Scientist: What surface does the binder cover on this Sigma-70-like protein from Streptosporangiales?

Colleague: A mostly helical face, where aromatic and other nonpolar side chains lie beside a polar, acidic stretch. The binder is a nanobody, and it uses framework residues as well as its CDR loops.

Scientist: Here is the target: MIETATVTRPSFAELFAAHYHALVRLAGLLGADDPEDIAQEAFSRLHTRRLRDDGAALAHLRSTVCNLTRNRLQPDP

And here is the starting nanobody: QVQLQESGGGLVQPGGSLRLSCAASGSISGIIAMGWYRQPPGKQREWVATIFRNGGLIYADSVKGRFAISRDNAKNTVYLQMNDLKPEDTAVYYCNAYRRYTTSWGQGTQVTVSS

A model of the two together, with the target as the first chain:
Amino acid sequence: MIETATVTRPSFAELFAAHYHALVRLAGLLGADDPEDIAQEAFSRLHTRRLRDDGAALAHLRSTVCNLTRNRLQPDP
Amino acid sequence: QVQLQESGGGLVQPGGSLRLSCAASGSISGIIAMGWYRQPPGKQREWVATIFRNGGLIYADSVKGRFAISRDNAKNTVYLQMNDLKPEDTAVYYCNAYRRYTTSWGQGTQVTVSS
């Protein structure tokens, strides 16, 4: 059996399908009023370089969701 | 079920422009994002651009500044304006729609850039 070398970089569709719902749930758990908007915004801010590595892309998406949610929920003293 | 109909492909000379259209129908209320992919001859399908329901946009590096994705919500149609076309832009262009649990694809429209 000949094993074909596979590029491990996910397409945007694969990244979205794999992670969108988990990011929506994360935003919701953090208290976001519109968790889907936060997840969509996080994806729209994703640097295309990060599509080269699924783990790096996911870590950045999670961080962006957290930052966006925190910024929308925290009043300045 | 979402149905996607691409149109606007054709033959164009280098430096030219085309506008692709993708009309969505069926169960469209659940669409989270729509986008464009392309498959050059002999190569794998590659992502081009995506527009999210919230209006956010993201582009592949290879098309930034030359291609623009936009949406007409009244027509449930997404467009890809392609300017300054180059031979390497030759491909079958596919529209897709992202729903919560599924991704739908159109049948594709051929774009050929030839000198």

Colleague: Numbering runs sequentially along each chain, with no antibody scheme. All structures and effects on binding are a model's predictions, presumably reasonable but not measured. Each mutant is compared with the template, the best design up to that point.

Scientist: Take Y to I at position 98, in CDR3. The tyrosine lies against target F12, A13 and F16.

Colleague: Predicted binding is reduced. Isoleucine keeps only the contact with target F16, probably because a short, branched side chain cannot span the surface that the ring covers.

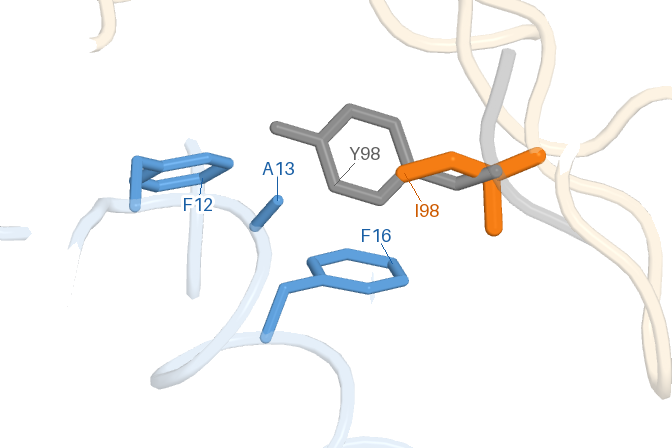
Y to I at binder position 98 near target F12, A13 and F16, with the old side chain gray, the new one orange and target residues blue. These views use one predicted model apiece and draw its polar contacts as dashes; the text counts only contacts that most of the models share.

Scientist: What about F to V at position 52? This CDR2 phenylalanine sits among target F12, F16, Q40, F43 and S44.

Colleague: That is predicted to be strongly deleterious, and the model finds no reliable placement for the nanobody. The ring bridges two target helices, and valine is presumably too small to fill that space.

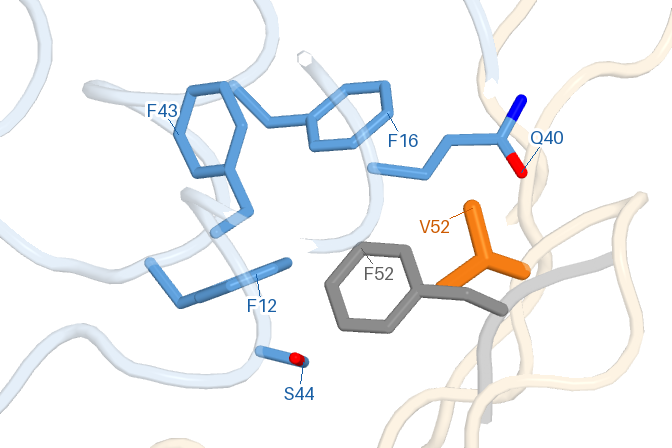
F to V at binder position 52, with target F12, F16, Q40, F43 and S44.

Scientist: In CDR1, binder I32 rests on target F16, Y20 and Q40. How does I to A at position 32 fare?

Colleague: It is predicted to destabilize the complex greatly, leaving the binding mode uncertain. A lone methyl group likely leaves a gap beside the target's aromatic rings.

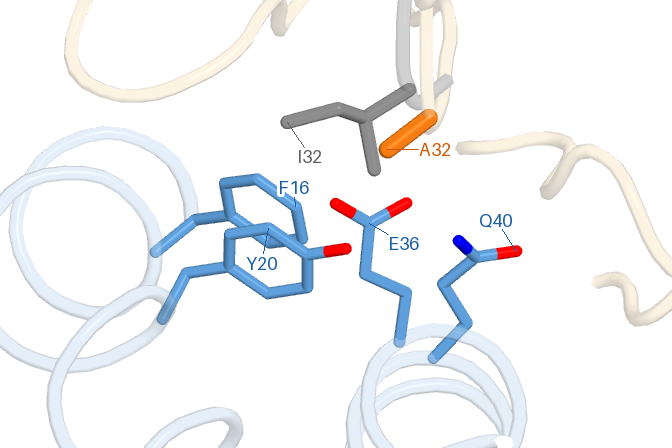
I to A at binder position 32, with target F16, Y20, E36 and Q40.

Scientist: And Y to N at position 98, again replacing the ring that meets target F12, A13 and F16?

Colleague: This mutant has reduced predicted binding. Asparagine reaches only target F16, and binder R100 loses its packing and backbone hydrogen bond with target H21. As with isoleucine, lost coverage is a plausible cause.

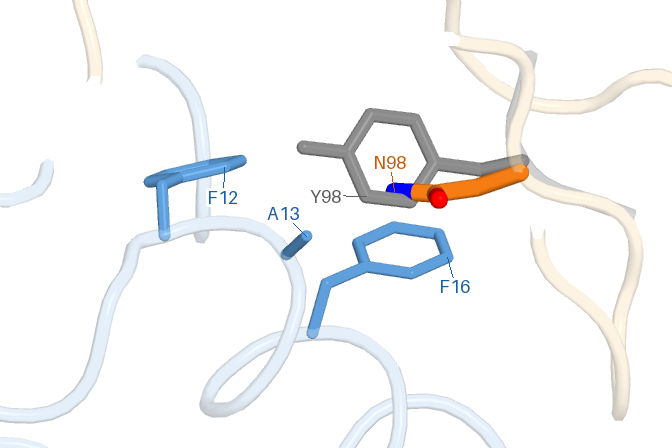
Y to N at binder position 98, with target F12, A13 and F16.

Scientist: Consider L to S at position 57, in CDR2. The leucine only grazes target S44.

Colleague: The substitution is predicted to be deleterious. Serine makes no lasting contact, and the nanobody shifts. Binder I32 leaves target Q40, binder T50 leaves target F12, and binder W47 trades target T48 for H47. Perhaps the leucine supports the shape of its loop, since its own contact explains little.

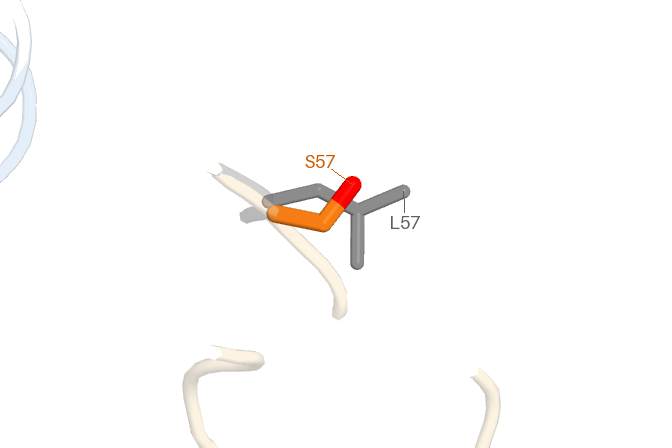
L to S at binder position 57, with the old binder laid onto the new pose and no target residue near enough to draw.

Scientist: Binder R53, also in CDR2, forms a salt bridge with target E36. What happens with R to K at position 53?

Colleague: Predicted binding is greatly improved, and this mutant becomes the template. Lysine gives up the salt bridge and just brushes target Q40. Elsewhere, binder A33 now meets target F16, while binder Y98 moves from target A13 to A17 and hydrogen-bonds to H21. Binder R100 loses its contacts with that histidine. An exposed salt bridge often contributes little, and releasing this one may let the nanobody settle better on the aromatic patch.

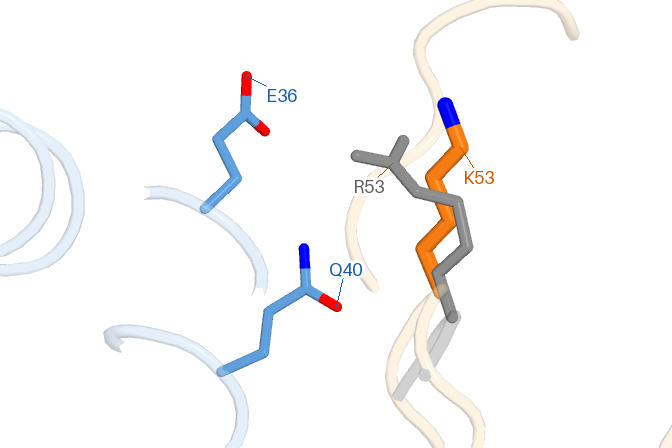
R to K at binder position 53, with target E36 and Q40.

Scientist: With K53 in place, how about F to I at position 52? The ring still touches target F12, F16, Q40, F43 and S44.

Colleague: The model predicts a large reduction in binding. Isoleucine keeps target Q40, F43 and S44 but misses F12 and F16. Binder N54 switches a hydrogen bond from target D37 to E41, and binder I58 loses target L46. Being hydrophobic seems insufficient without the ring's reach.

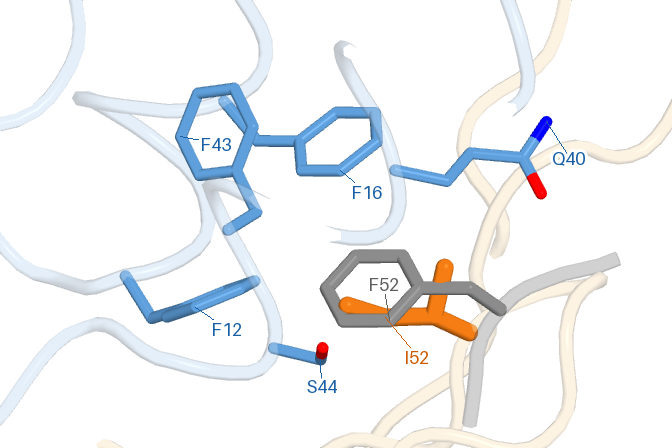
F to I at binder position 52, with target F12, F16, Q40, F43 and S44.

Scientist: What does G to L at position 56 do? That CDR2 glycine has only a faint contact with target S44.

Colleague: It is predicted to be highly destabilizing. Leucine merely skims target Q40, E41 and S44. Binder W47 and I58 gain target H47, and binder N54 gains a hydrogen bond to target Q40. However, binder A33, W47 and F52 lose target F16, T48 and S44, respectively. The added bulk may displace the loop, or the turn may need glycine's backbone freedom.

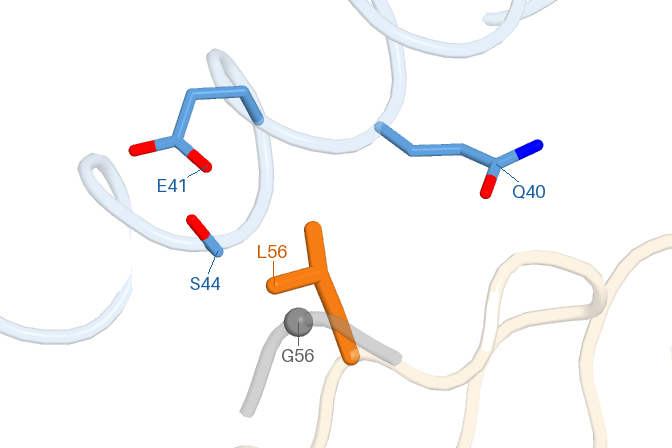
G to L at binder position 56, with target Q40, E41 and S44.

Scientist: Then there is I to Q at position 58, where the CDR2 isoleucine nestles against target F12, L46 and T48.

Colleague: Predicted binding is sharply reduced. Glutamine touches target F12 and S44 and hydrogen-bonds to the backbone of F43, S44 and L46. Meanwhile, binder A33 loses target F16, and binder Y98 regains target A13 but loses its bond to H21. Burying an amide means stripping away water, and the new bonds probably repay neither that cost nor the lost packing.

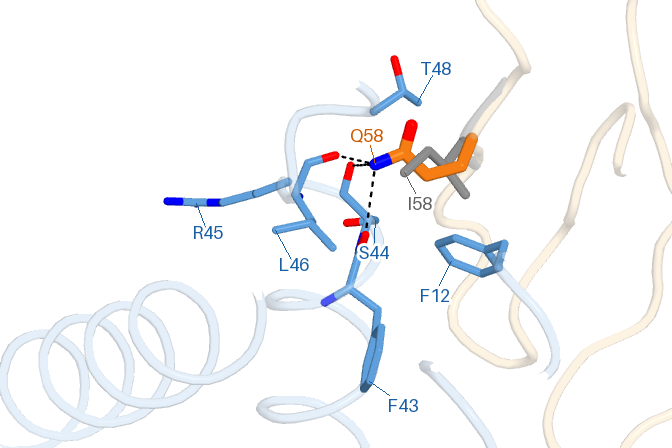
I to Q at binder position 58, with target F12, F43, S44, R45, L46 and T48.

Scientist: Suppose it is F to L at position 52, putting leucine where the ring meets target F12, F16, Q40, F43 and S44.

Colleague: A strongly deleterious effect is predicted. Leucine retains target F16, Q40 and S44 but not F12 or F43, and binder I58 loses target L46. Valine, isoleucine and leucine all fall short, which suggests that this site needs a broad, flat ring.

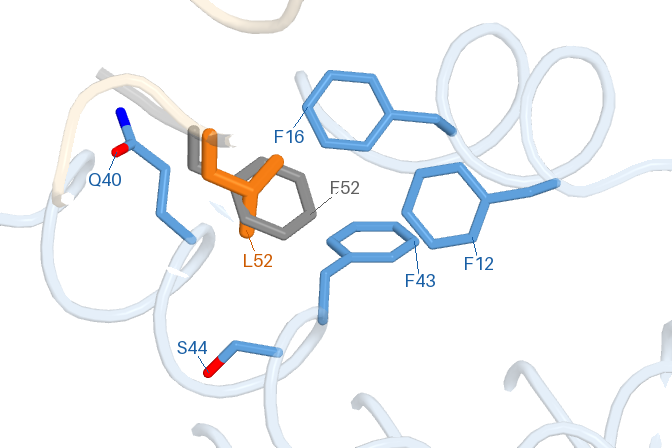
F to L at binder position 52, with target F12, F16, Q40, F43 and S44.

Scientist: Binder N54, in CDR2, hydrogen-bonds to target D37. It also lies against target Q40 and bonds to it through a backbone group. What of N to Y at position 54?

Colleague: The complex is predicted to be much less stable, and no dependable arrangement emerges. Tyrosine is probably too large to reproduce the short amide's hydrogen bonding.

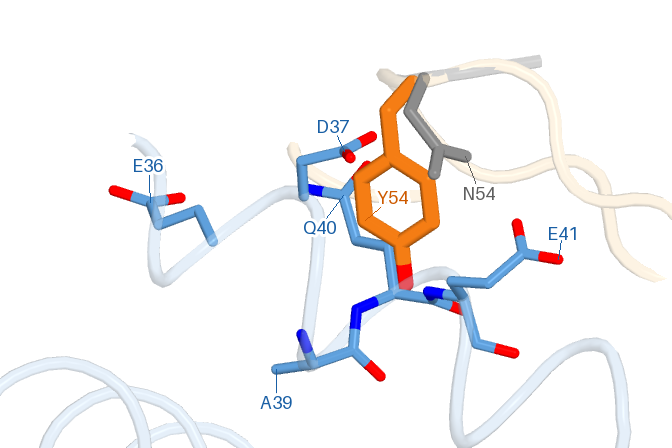
N to Y at binder position 54, with the mutant laid onto the earlier design's pose beside target E36, D37, A39, Q40 and E41.

Scientist: How about T to P at position 50? The threonine, at the start of CDR2, contacts target F12.

Colleague: Predicted binding falls steeply, and the model cannot place the nanobody with confidence. Proline lacks a backbone NH and restricts the chain, so it may distort the strand leading to binder F52.

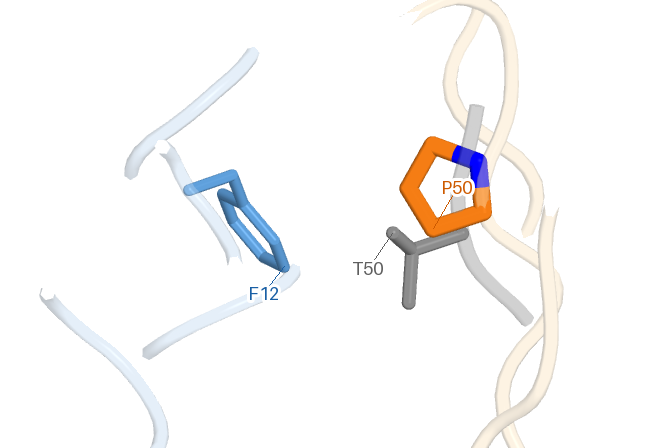
T to P at binder position 50, with target F12.

Scientist: In this template, binder Y98 lies on target F16 and A17 and hydrogen-bonds to H21. What follows from Y to F at position 98?

Colleague: It is predicted to be very deleterious, with no trustworthy binding geometry. Only the hydroxyl is removed, which points to the bond with target H21 being important in this template.

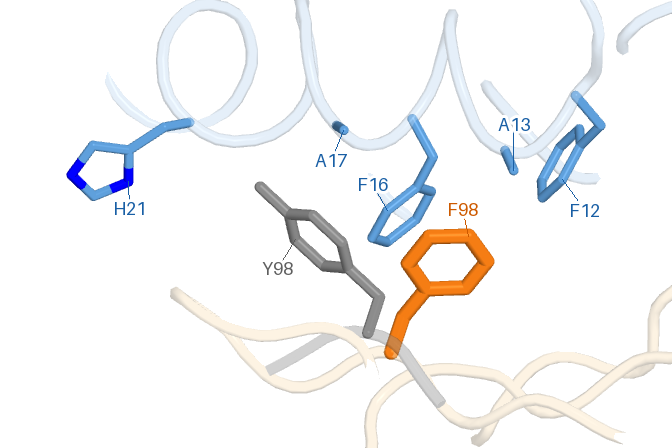
Y to F at binder position 98, with target F12, A13, F16, A17 and H21.

Scientist: And Y to W at position 98, starting from those same contacts with target F16, A17 and H21?

Colleague: Predicted binding is reduced, though less than with phenylalanine. Tryptophan covers target A13, F16 and A17 without bonding to H21, and binder R100 recovers its contacts with that histidine. Binder A33 loses target F16, and binder Y37 loses its hydrogen bond to the backbone of target A13. The larger ring may partly compensate for the hydroxyl while unsettling its neighbors.

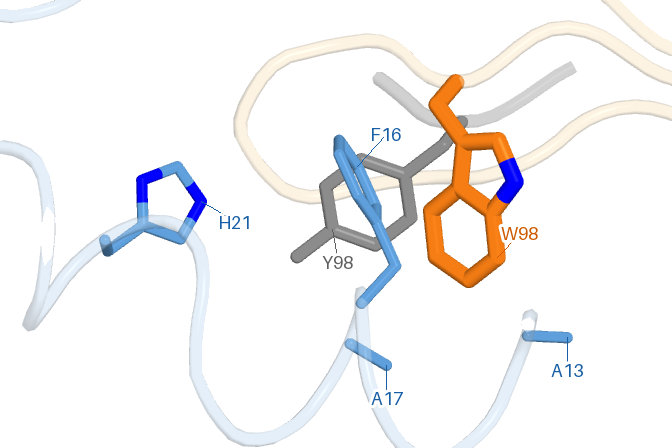
Y to W at binder position 98, with target A13, F16, A17 and H21.

Scientist: Binder Y101, also in CDR3, leans on target H21. What about Y to G at position 101?

Colleague: This is predicted to be beneficial, so the template now carries both K53 and G101. Glycine hardly reaches target H21, but binder R100 now rests against it. Removing the ring may give the loop room or flexibility to bring the arginine in.

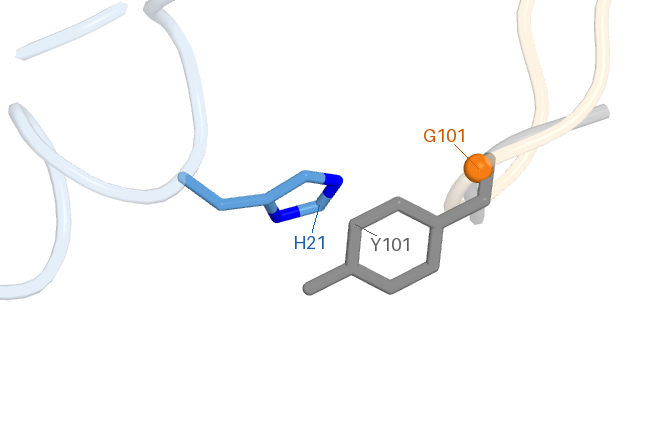
Y to G at binder position 101, with target H21.

Scientist: On that template, what does N to Y at position 54 do? The asparagine still bonds to target D37 and engages Q40 as before.

Colleague: Once again it is predicted to destabilize the complex severely, with no clear docking position. The change in CDR3 does not appear to make a bulky ring any more acceptable here.

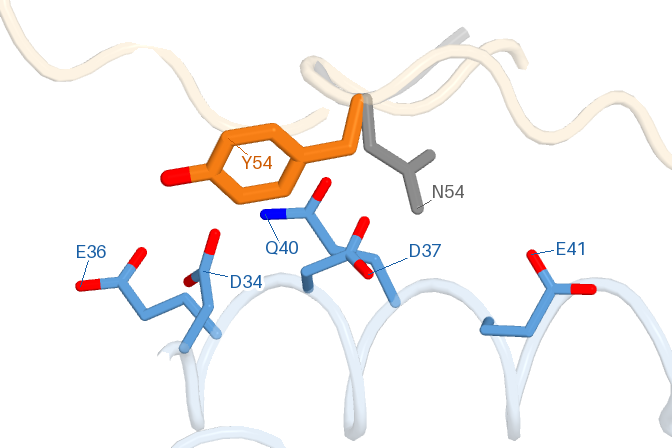
N to Y at binder position 54, with the mutant laid onto the earlier design's pose beside target D34, E36, D37, Q40 and E41.

Scientist: Which design comes out best overall?

Colleague: The one with R to K at position 53 and Y to G at position 101. Its predicted binding is greatly improved over the start, and its interface is modelled with confidence. Its sequence is: QVQLQESGGGLVQPGGSLRLSCAASGSISGIIAMGWYRQPPGKQREWVATIFKNGGLIYADSVKGRFAISRDNAKNTVYLQMNDLKPEDTAVYYCNAYRRGTTSWGQGTQVTVSS

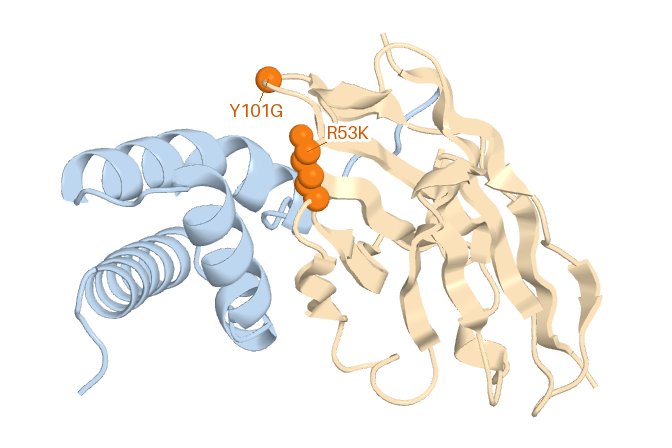
The whole final complex, with the target pale blue, the binder pale orange and the side chains that differ from the start as orange spheres.

Scientist: So what does this target want from a binder?

Colleague: The predictions favor close nonpolar packing around target F12 and F16. On the binder, that means phenylalanine at 52, substantial aliphatic side chains at 32 and 58, and tyrosine at 98, whose hydroxyl can reach target H21. A compact amide at binder position 54 suits target D37 and Q40. Binder A33, Y37, W47, T50, D61 and R100 complete the interface, though of these only T50 is probed. Lysine is preferred to arginine at 53, and glycine to tyrosine at 101, although each gives up a direct contact.

The predictions argue against shrinking the binder's side chains at 32 or 52, replacing its tyrosine at 98, adding bulk at 54 or 56, or introducing proline at 50, serine at 57 or glutamine at 58. An extra hydrogen bond or salt bridge appears to matter less than how well the nanobody sits on the target's aromatic patch.